# Editing an antibody Fv against a thermonuclease family protein

The target is a thermonuclease family protein from Roseobacteraceae: MVDGDTLWLGRIKVRLNGIDAPERGQPRFAAATRALRDVTRGQVVTRRLNGEKSYDRYIGSCFVGSVDVAAFVIASGNALDCARYSGGRYRSLETQEARRYITQAPYC

The starting Fv, with VH and VL each numbered sequentially: VH: QVQLVQSGAEVKKPGSSVKVSCKASGYSITESRYHWVRQAPGQGLEWIGYINPSYGSTEYNQNFKDKATITADESTNTAYMELSSLRSEDTAFYFCARGYFTLKYWGQGTTVTVSS VL: DIQLTQSPSSLSASVGDRVTMSCKSSQSLFREKLNIIFLAWYQQKPGKAPKLLIYWASRLQSGVPSRFSGSGSGTDFTLTISSLQPEDIATYYCHQSYDGFTFGGGTKLEIK

Structure prediction before any mutation:
């Protein structure tokens, strides 16, 4: 696991599209990273890449069964929807405490 | 490995209060929610509430919001539950547990006995 | 408030039997946007903490024997033990985390 919106799948790194998680050096980085690890640990994770690459990361979505792991991380209070890239699809999953305490990245 | 170790058994008089501790090891308590669950003798499990120590936010079962106060101390990696105005019906086994939606890790439980 | 009703309240079966028990929710536990059913099953032996068996209605927790399975959608859920073992003597609780947190009343399982 890399952080709350990026994970290793085999030899590739996947950036979860449409999620805004705390970055390294920000408060709650460890909690967001743990939430992603906890939902994926010991599970078969499937991926749907959108064909884009950002530096050393492929961009896309990851699933445990039919569950979008980005949606789960947001619903647990560990990230915000990034509407510019999600179209708002995770907005209703945000918790009040995440909205209060997570500073959203300016590009969202 | 994740472990939750609770404080020892308590015997209290009616009208007093008790504070039960739940010390986490393995990783910081700021990395999840910490729940308290009650089990009266011979009865089922009853959720009391949780704290998210990262935010300091709490949620309570409505039946316990005037009875229980849940807190956390990040510096000691410990969650607490205080029960006030104890009555004999508060006699029960009390568990702490860790998780956002499901409770994967549990403490060993603490017996609180309220008797005159 | 979401109510969970478990049935039967107690159950007696022989080693090797297929055992089923039921949990019914007063409202749907399915969150469509997550594609998660917020229903879990716990096993509790006397004097011990509960142990998570099943989450998201049907996913087996790591380290839990494959004889345990969960099924159901919406409001009606079943825990199944395909071949009962002596160590499965326990009380089983369903639990919802859709809105607040609620345990069912439990099903006590005994070996006859």
């Amino acid at each position: 696991m890399v952080d709350g919106d990026t994970l290793w799948l085999g030899r590739i790194k996947v950036r979860l599209n449409g999620i805004d998680a705390p970055e390294r050096g920000q408060p709650r980085f460890a909690a967001a990273t743990r939430a992603l690890r906890d939902v994926t640990r010991g599970q078969v994770v499937t991926r749907r890449l959108n064909g884009e690459k950002s530096y050393d990361r492929y961009i896309g979505s990851c699933f445990v069964g039919s569950v979008d792991v980005a949606a789960f991380v947001i619903a647990s209070g560990n990230a915000l929807d990034c509407a510019r890239y999600s179209g708002g699809r995770y907005r209703s999953l945000e918790t009040q405490e995440a909205r209060r305490y997570i500073t959203q990245a300016p590009y969202c | 490995q994740v472990q939750l170790v609770q404080s020892g058994a308590e015997v209290k008089k009616p009208g007093s209060s008790v504070k039960v501790s739940c010390k986490a090891s393995g990783y910081s308590i700021t990395e999840s929610r910490y729940h308290w669950v009650r089990q009266a003798p011979g009865q089922g499990l009853e959720w009391i509430g949780y704290i998210n120590p990262s935010y300091g936010s709490t949620e309570y079962n409505q039946n316990f919001k005037d009875k229980a106060t849940i807190t956390a101390d990040e510096s000691t990696n410990t969650a607490y539950m205080e029960l006030s105005s104890l009555r004999s019906e508060d006699t029960a086994f009390y568990f702490c547990a860790r998780g956002y939606f499901t409770l994967k890790y549990w403490g060993q439980g603490t017996t609180v006995t309220v008797s005159s | 408030d979401i109510q969970l009703t478990q049935s039967p309240s107690s159950l007696s079966a022989s080693v090797g039997d297929r055992v089923t028990m039921s949990c019914k929710s007063s409202q749907s536990l399915f969150r469509e946007k997550l594609n998660i059913i917020f229903l879990a099953w716990y096993q509790q032996k006397p004097g011990k903490a509960p142990k998570l068996l099943i989450y998201w209605a049907s996913r087996l927790q790591s380290g839990v024997p494959s004889r345990f399975s969960g099924s159901g959608s919406g409001t009606d859920f079943t825990l199944t033990i395909s071949s009962l073992q002596p160590e499965d003597i326990a009380t089983y609780y369903c639990h919802q985390s859709y809105d607040g947190f609620t345990f069912g009343g439990g099903t006590k399982l005994e070996i006859k």

All structures and changes in binding described here are computed predictions, not laboratory measurements.

## VH Ser57Thr

With VH Ser57Thr, in CDR-H2, predicted affinity rises. Serine and threonine both hydrogen bond to target Glu97, while elsewhere VH Arg98 loses its salt bridge to target Asp38, so the contacts do not explain the gain. Threonine's branched side chain may hold the hydroxyl more steadily. This variant becomes the working design.

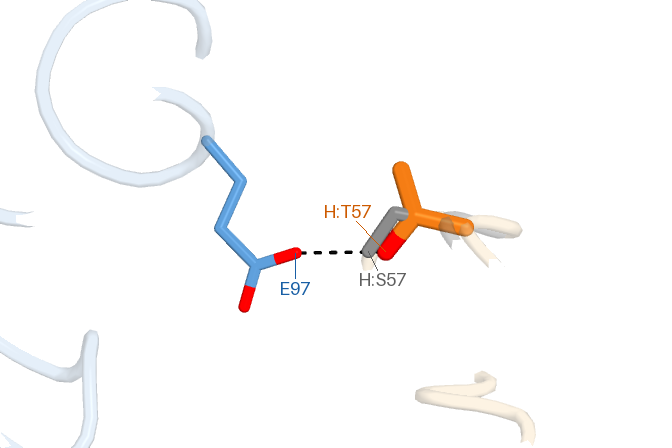
VH Ser57Thr beside target Glu97, with the old side chain in gray, the new one in orange and the target in blue. Here and below, any dashes link polar atoms that lie close in one sampled model; the discussion ignores those that don't recur across predictions.

## VH Arg33Pro/Arg98Tyr

Predicted affinity falls sharply with VH Arg33Pro/Arg98Tyr. Beforehand, Arg33 in CDR-H1 only grazes target Glu97, and Arg98 in CDR-H3 lies near the like-charged target Arg34. The variant cannot be placed reliably on the target. Proline may distort its loop, or tyrosine may fit poorly, but their effects cannot be separated. Both edits are dropped.

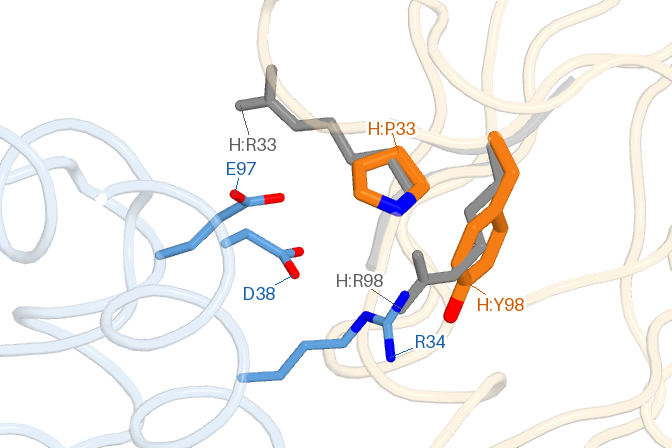
VH Arg33Pro/Arg98Tyr with target Arg34, Asp38 and Glu97.

## VL Trp56Leu/Arg59Tyr

The CDR-L2 pair VL Trp56Leu/Arg59Tyr brings a large fall in predicted affinity. In the working design, Trp56 rests against a hydrophobic patch of target Val39, Val64, Val67 and Phe72, while Arg59 hydrogen bonds to target Gln43. No dependable binding arrangement emerges for the variant, which is discarded. Leucine is plausibly too small to cover the patch, although the new tyrosine could also contribute.

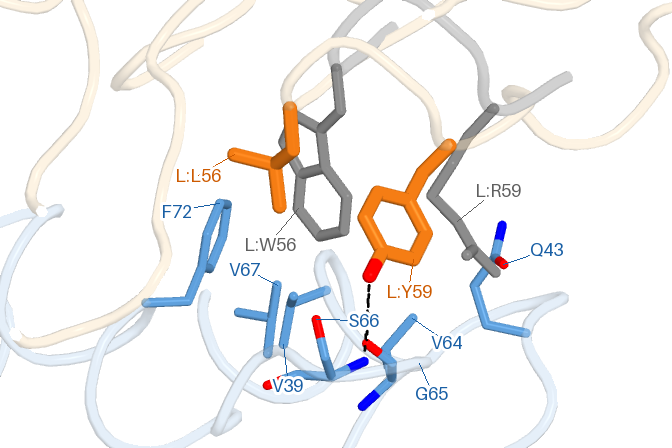
VL Trp56Leu/Arg59Tyr with target Val39, Gln43, Val64, Val67 and Phe72.

## VH Phe101Asp

VH Phe101Asp alters CDR-H3, and predicted affinity falls. Phenylalanine lies against target Phe72, Ala75 and Ser76, whereas aspartate reaches only Phe72. A short, charged side chain probably suits this largely nonpolar helix surface poorly. Gains elsewhere, including a restored salt bridge between VH Arg98 and target Asp38, do not compensate, and phenylalanine stays.

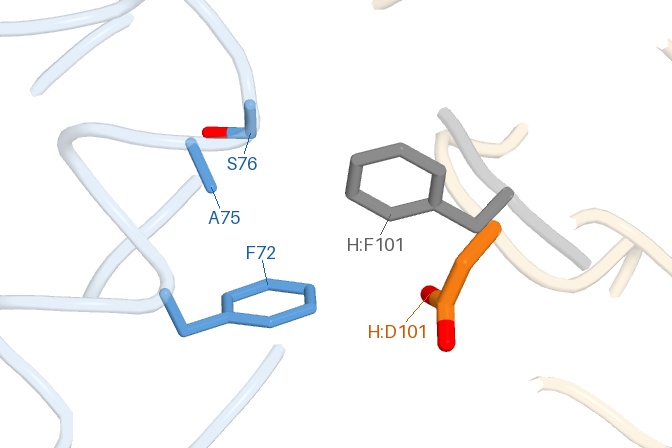
VH Phe101Asp with target Phe72, Ala75 and Ser76.

## VL Leu34Pro

When VL Leu34Pro is made in CDR-L1, predicted affinity falls. Leucine touches target Ala71, Ala75 and Leu93, but proline retains only Ala71, and nearby VL Ile36 loses contact with target Phe72. Proline restricts the backbone and lacks an amide hydrogen, so it may change how the loop sits. The edit is not kept.

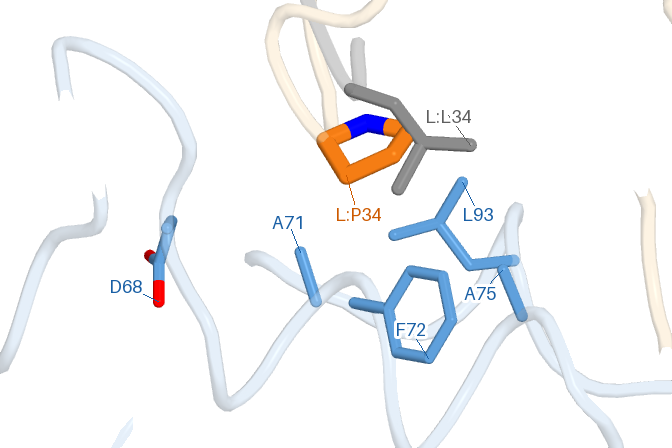
VL Leu34Pro with target Asp68, Ala71, Phe72, Ala75 and Leu93.

## VH Glu31Asp/Arg33Ser

With VH Glu31Asp/Arg33Ser, both in CDR-H1, predicted affinity falls steeply. The original Glu31 lies along target Ala30, Ala31 and Arg34 and forms a salt bridge with that arginine. The variant's position on the target is too uncertain to read contacts from, and it is set aside.

Aspartate keeps the charge but may lack the reach. Alternatively, VH Arg33 may matter more than its marginal contact with target Glu97 suggests, since both variants replacing it fare badly. Neither isolates it.

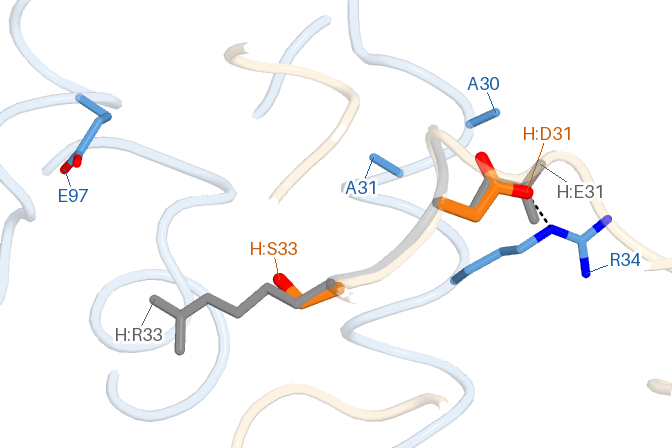
VH Glu31Asp/Arg33Ser with target Ala30, Ala31, Arg34 and Glu97.

## VL Leu34Glu

The single edit VL Leu34Glu produces a large fall in predicted affinity. No trustworthy complex is obtained, so the explanation rests on leucine's surroundings. Target Ala71, Ala75 and Leu93 offer a carboxylate no partner, and burying a charge among them is likely costly. Leucine remains in the working design.

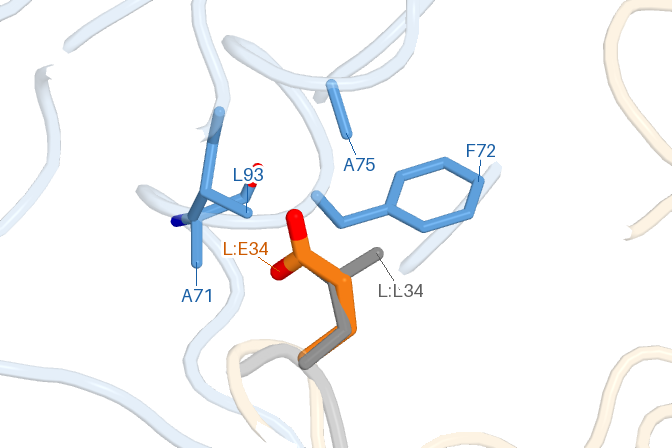
VL Leu34Glu, laid onto the working design's pose, with target Ala71, Phe72, Ala75 and Leu93.

## VH Ser54Asn

Predicted affinity rises with VH Ser54Asn in CDR-H2. Serine makes a backbone hydrogen bond to target Arg28, and asparagine preserves it while also packing against that residue. The somewhat larger, neutral side chain seems to add contact without disturbing the loop. The edit joins VH Ser57Thr in the working design.

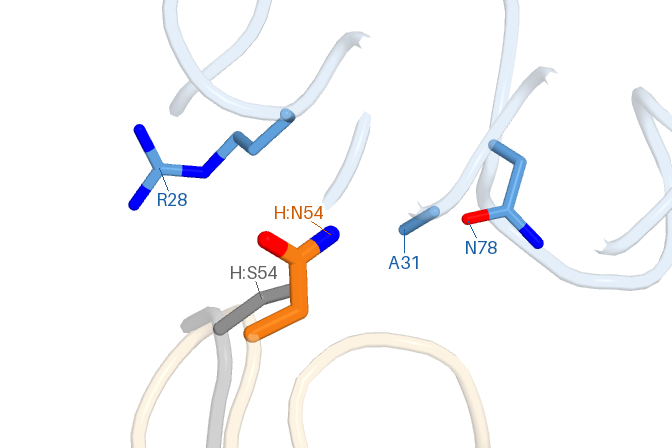
VH Ser54Asn with target Arg28, Ala31 and Asn78.

## VL Arg59Ile

VL Arg59Ile leaves predicted affinity about the same. Arginine's hydrogen bond to target Gln43 gives way to a glancing contact, and VL Ile36 loses its packing against target Phe72, so neither interaction appears essential. This makes Trp56Leu the likelier cause of the fall with VL Trp56Leu/Arg59Tyr, though tyrosine need not behave like isoleucine. The working design keeps arginine.

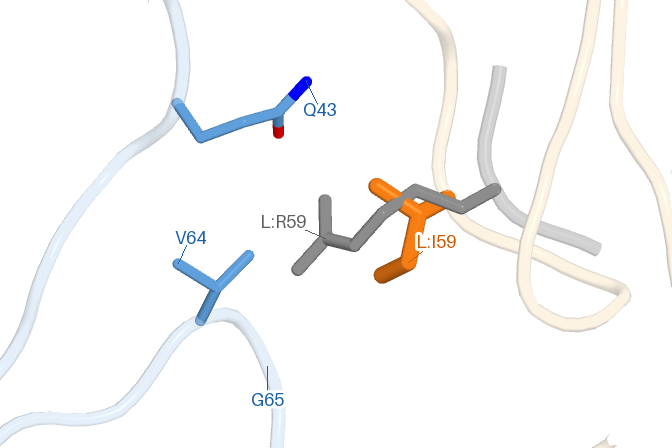
VL Arg59Ile with target Gln43, Val64 and Gly65.

## VL Tyr55Met

For VL Tyr55Met, in the framework next to CDR-L2, predicted affinity falls. Both side chains merely brush target Gln43, so the contacts offer no explanation. The aromatic ring might help position neighbors such as VL Trp56. Tyrosine is retained.

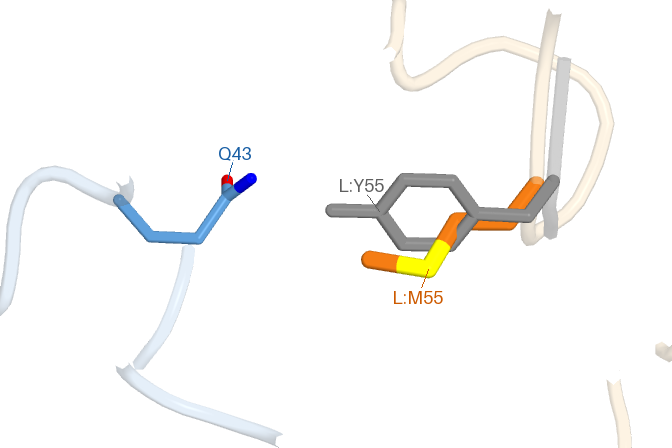
VL Tyr55Met with target Gln43.

## VH Tyr55Glu

VH Tyr55Glu, in CDR-H2, makes predicted affinity fall sharply. Tyrosine nestles against target Arg28, Glu97 and Tyr101 and hydrogen bonds to the backbone of target Gly77. Glutamate still touches Tyr101 and gains a salt bridge to Arg28, but it loses the Gly77 bond and brings its charge close to Glu97. VH Asn54 also loses its backbone bond to target Arg28.

A site flanked by both charges appears to suit a neutral ring better than a carboxylate, which attracts one neighbor and repels the other. The edit is rejected.

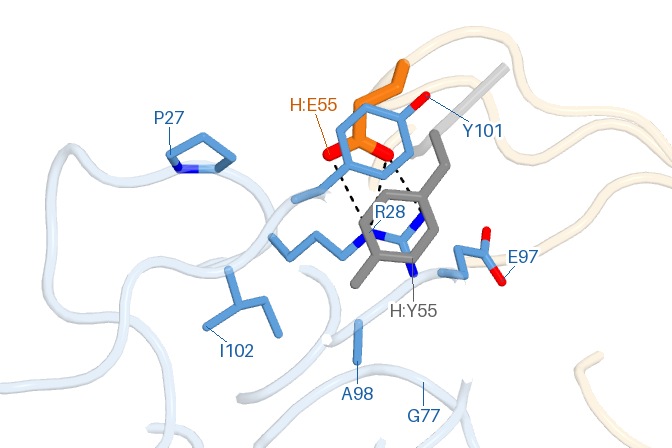
VH Tyr55Glu with target Arg28, Gly77, Glu97, Tyr101 and neighboring residues.

## VH Asn54Glu

Predicted affinity falls with VH Asn54Glu. Glutamate still packs against target Arg28, but the backbone hydrogen bond made with either serine or asparagine disappears. Despite the opposite charges, no salt bridge replaces it. Loop geometry probably matters more here than charge pairing, and asparagine stays.

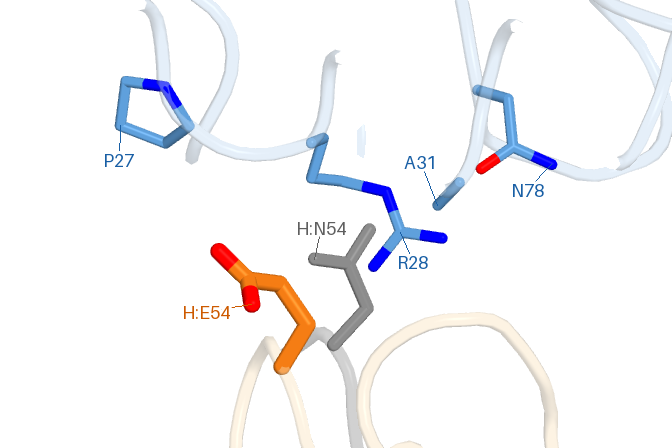
VH Asn54Glu with target Pro27, Arg28, Ala31 and Asn78.

## VL Tyr55Leu

With VL Tyr55Leu, predicted affinity falls a long way. Tyrosine's faint contact with target Gln43 goes, and leucine finds no lasting partner on the target. VL Ile36 also leaves target Phe72, but VL Arg59Ile tolerates that loss, so the contacts do not account for so large a fall. Together with the methionine variant, this suggests a structural role for tyrosine, which is again kept.

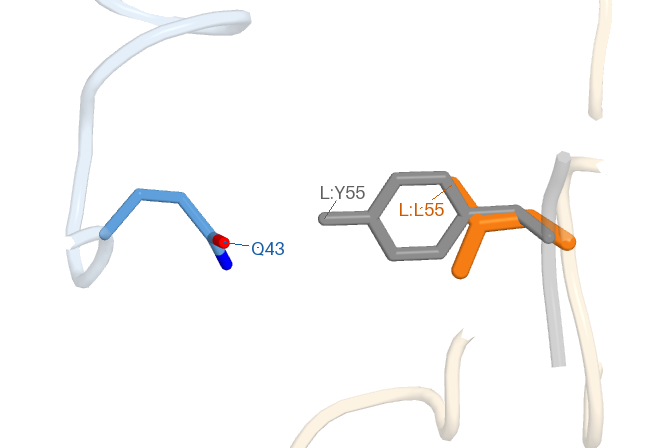
VL Tyr55Leu with target Gln43.

## VL Leu34Thr/Ala57Gly

VL Leu34Thr/Ala57Gly changes CDR-L1 and CDR-L2 together, and predicted affinity rises. Threonine gives up target Ala75 but keeps Ala71 and Leu93, and its backbone hydrogen bonds to the backbone of target Asp68. Nearby, VL Arg31 now touches target Leu93, and VL Asn35 trades a hydrogen bond to target Ser66 for packing.

A compact, uncharged residue may let CDR-L1 settle in a way that proline and glutamate do not. VL position 57 has no persistent target contact before or after, yet glycine could act indirectly, so the credit belongs to the pair. Both edits are carried forward.

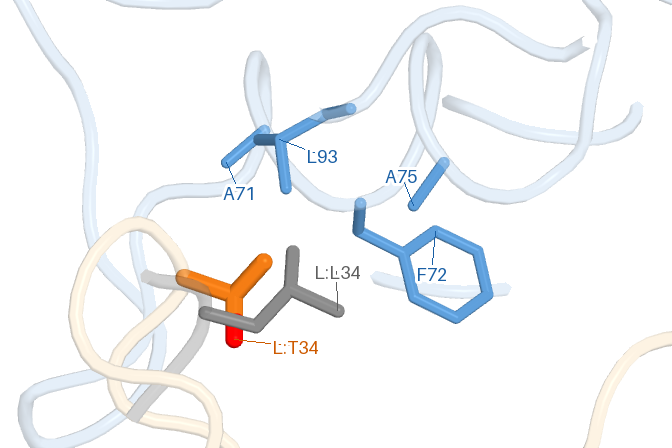
VL Leu34Thr with target Ala71, Phe72, Ala75 and Leu93.

## VH Thr102Ser

Predicted affinity is essentially unchanged by VH Thr102Ser in CDR-H3. Neither residue makes sustained contact with the target, which is consistent with the methyl group mattering little. The working design retains threonine.

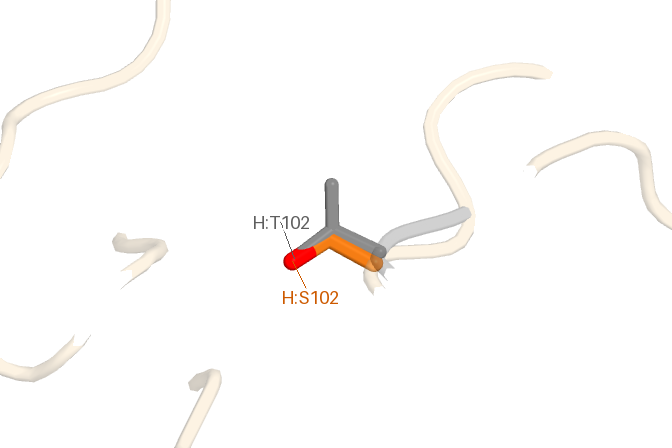
VH Thr102Ser, with no target residue close enough to be drawn.

## VH Ser54Asn/Ser57Thr with VL Leu34Thr/Ala57Gly

The best design overall combines these edits. Its interface is modelled with confidence, and its predicted affinity is far above that of the starting Fv.

Its sequence: VH: QVQLVQSGAEVKKPGSSVKVSCKASGYSITESRYHWVRQAPGQGLEWIGYINPNYGTTEYNQNFKDKATITADESTNTAYMELSSLRSEDTAFYFCARGYFTLKYWGQGTTVTVSS VL: DIQLTQSPSSLSASVGDRVTMSCKSSQSLFREKTNIIFLAWYQQKPGKAPKLLIYWGSRLQSGVPSRFSGSGSGTDFTLTISSLQPEDIATYYCHQSYDGFTFGGGTKLEIK

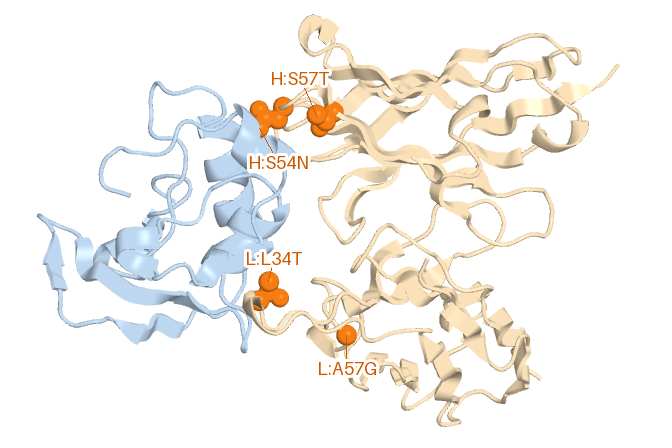
The whole final complex, with the target in pale blue, the binder in pale orange and the side chains that differ from the start as orange spheres.

## What this target wants from a binder

The predictions favor large aromatic side chains on the nonpolar surface around target Phe72. VH Phe101 fills that role, as does VL Trp56, although the evidence for tryptophan comes from a paired edit. They also favor tyrosine at VH 55, between target Arg28 and Glu97, and at VL 55, where its contribution is probably indirect.

Around these rings, compact neutral residues are preferred: asparagine at VH 54 against target Arg28, threonine at VH 57 bonding to target Glu97, and threonine at VL 34 near target Asp68, accompanied by VL Gly57. The modelled salt bridges from VH Glu31 to target Arg34 and from VH Arg98 to target Asp38 are prudent to preserve, along with VH Arg33, though none of these residues is tested alone. VL 59 tolerates isoleucine, and VH 102 tolerates serine.

The predictions disfavor acidic side chains at VH 54, VH 55, VH 101 and VL 34, proline at VL 34, and methionine or leucine at VL 55. A nearby opposite charge on the target is not sufficient reason to give up existing packing or a backbone hydrogen bond.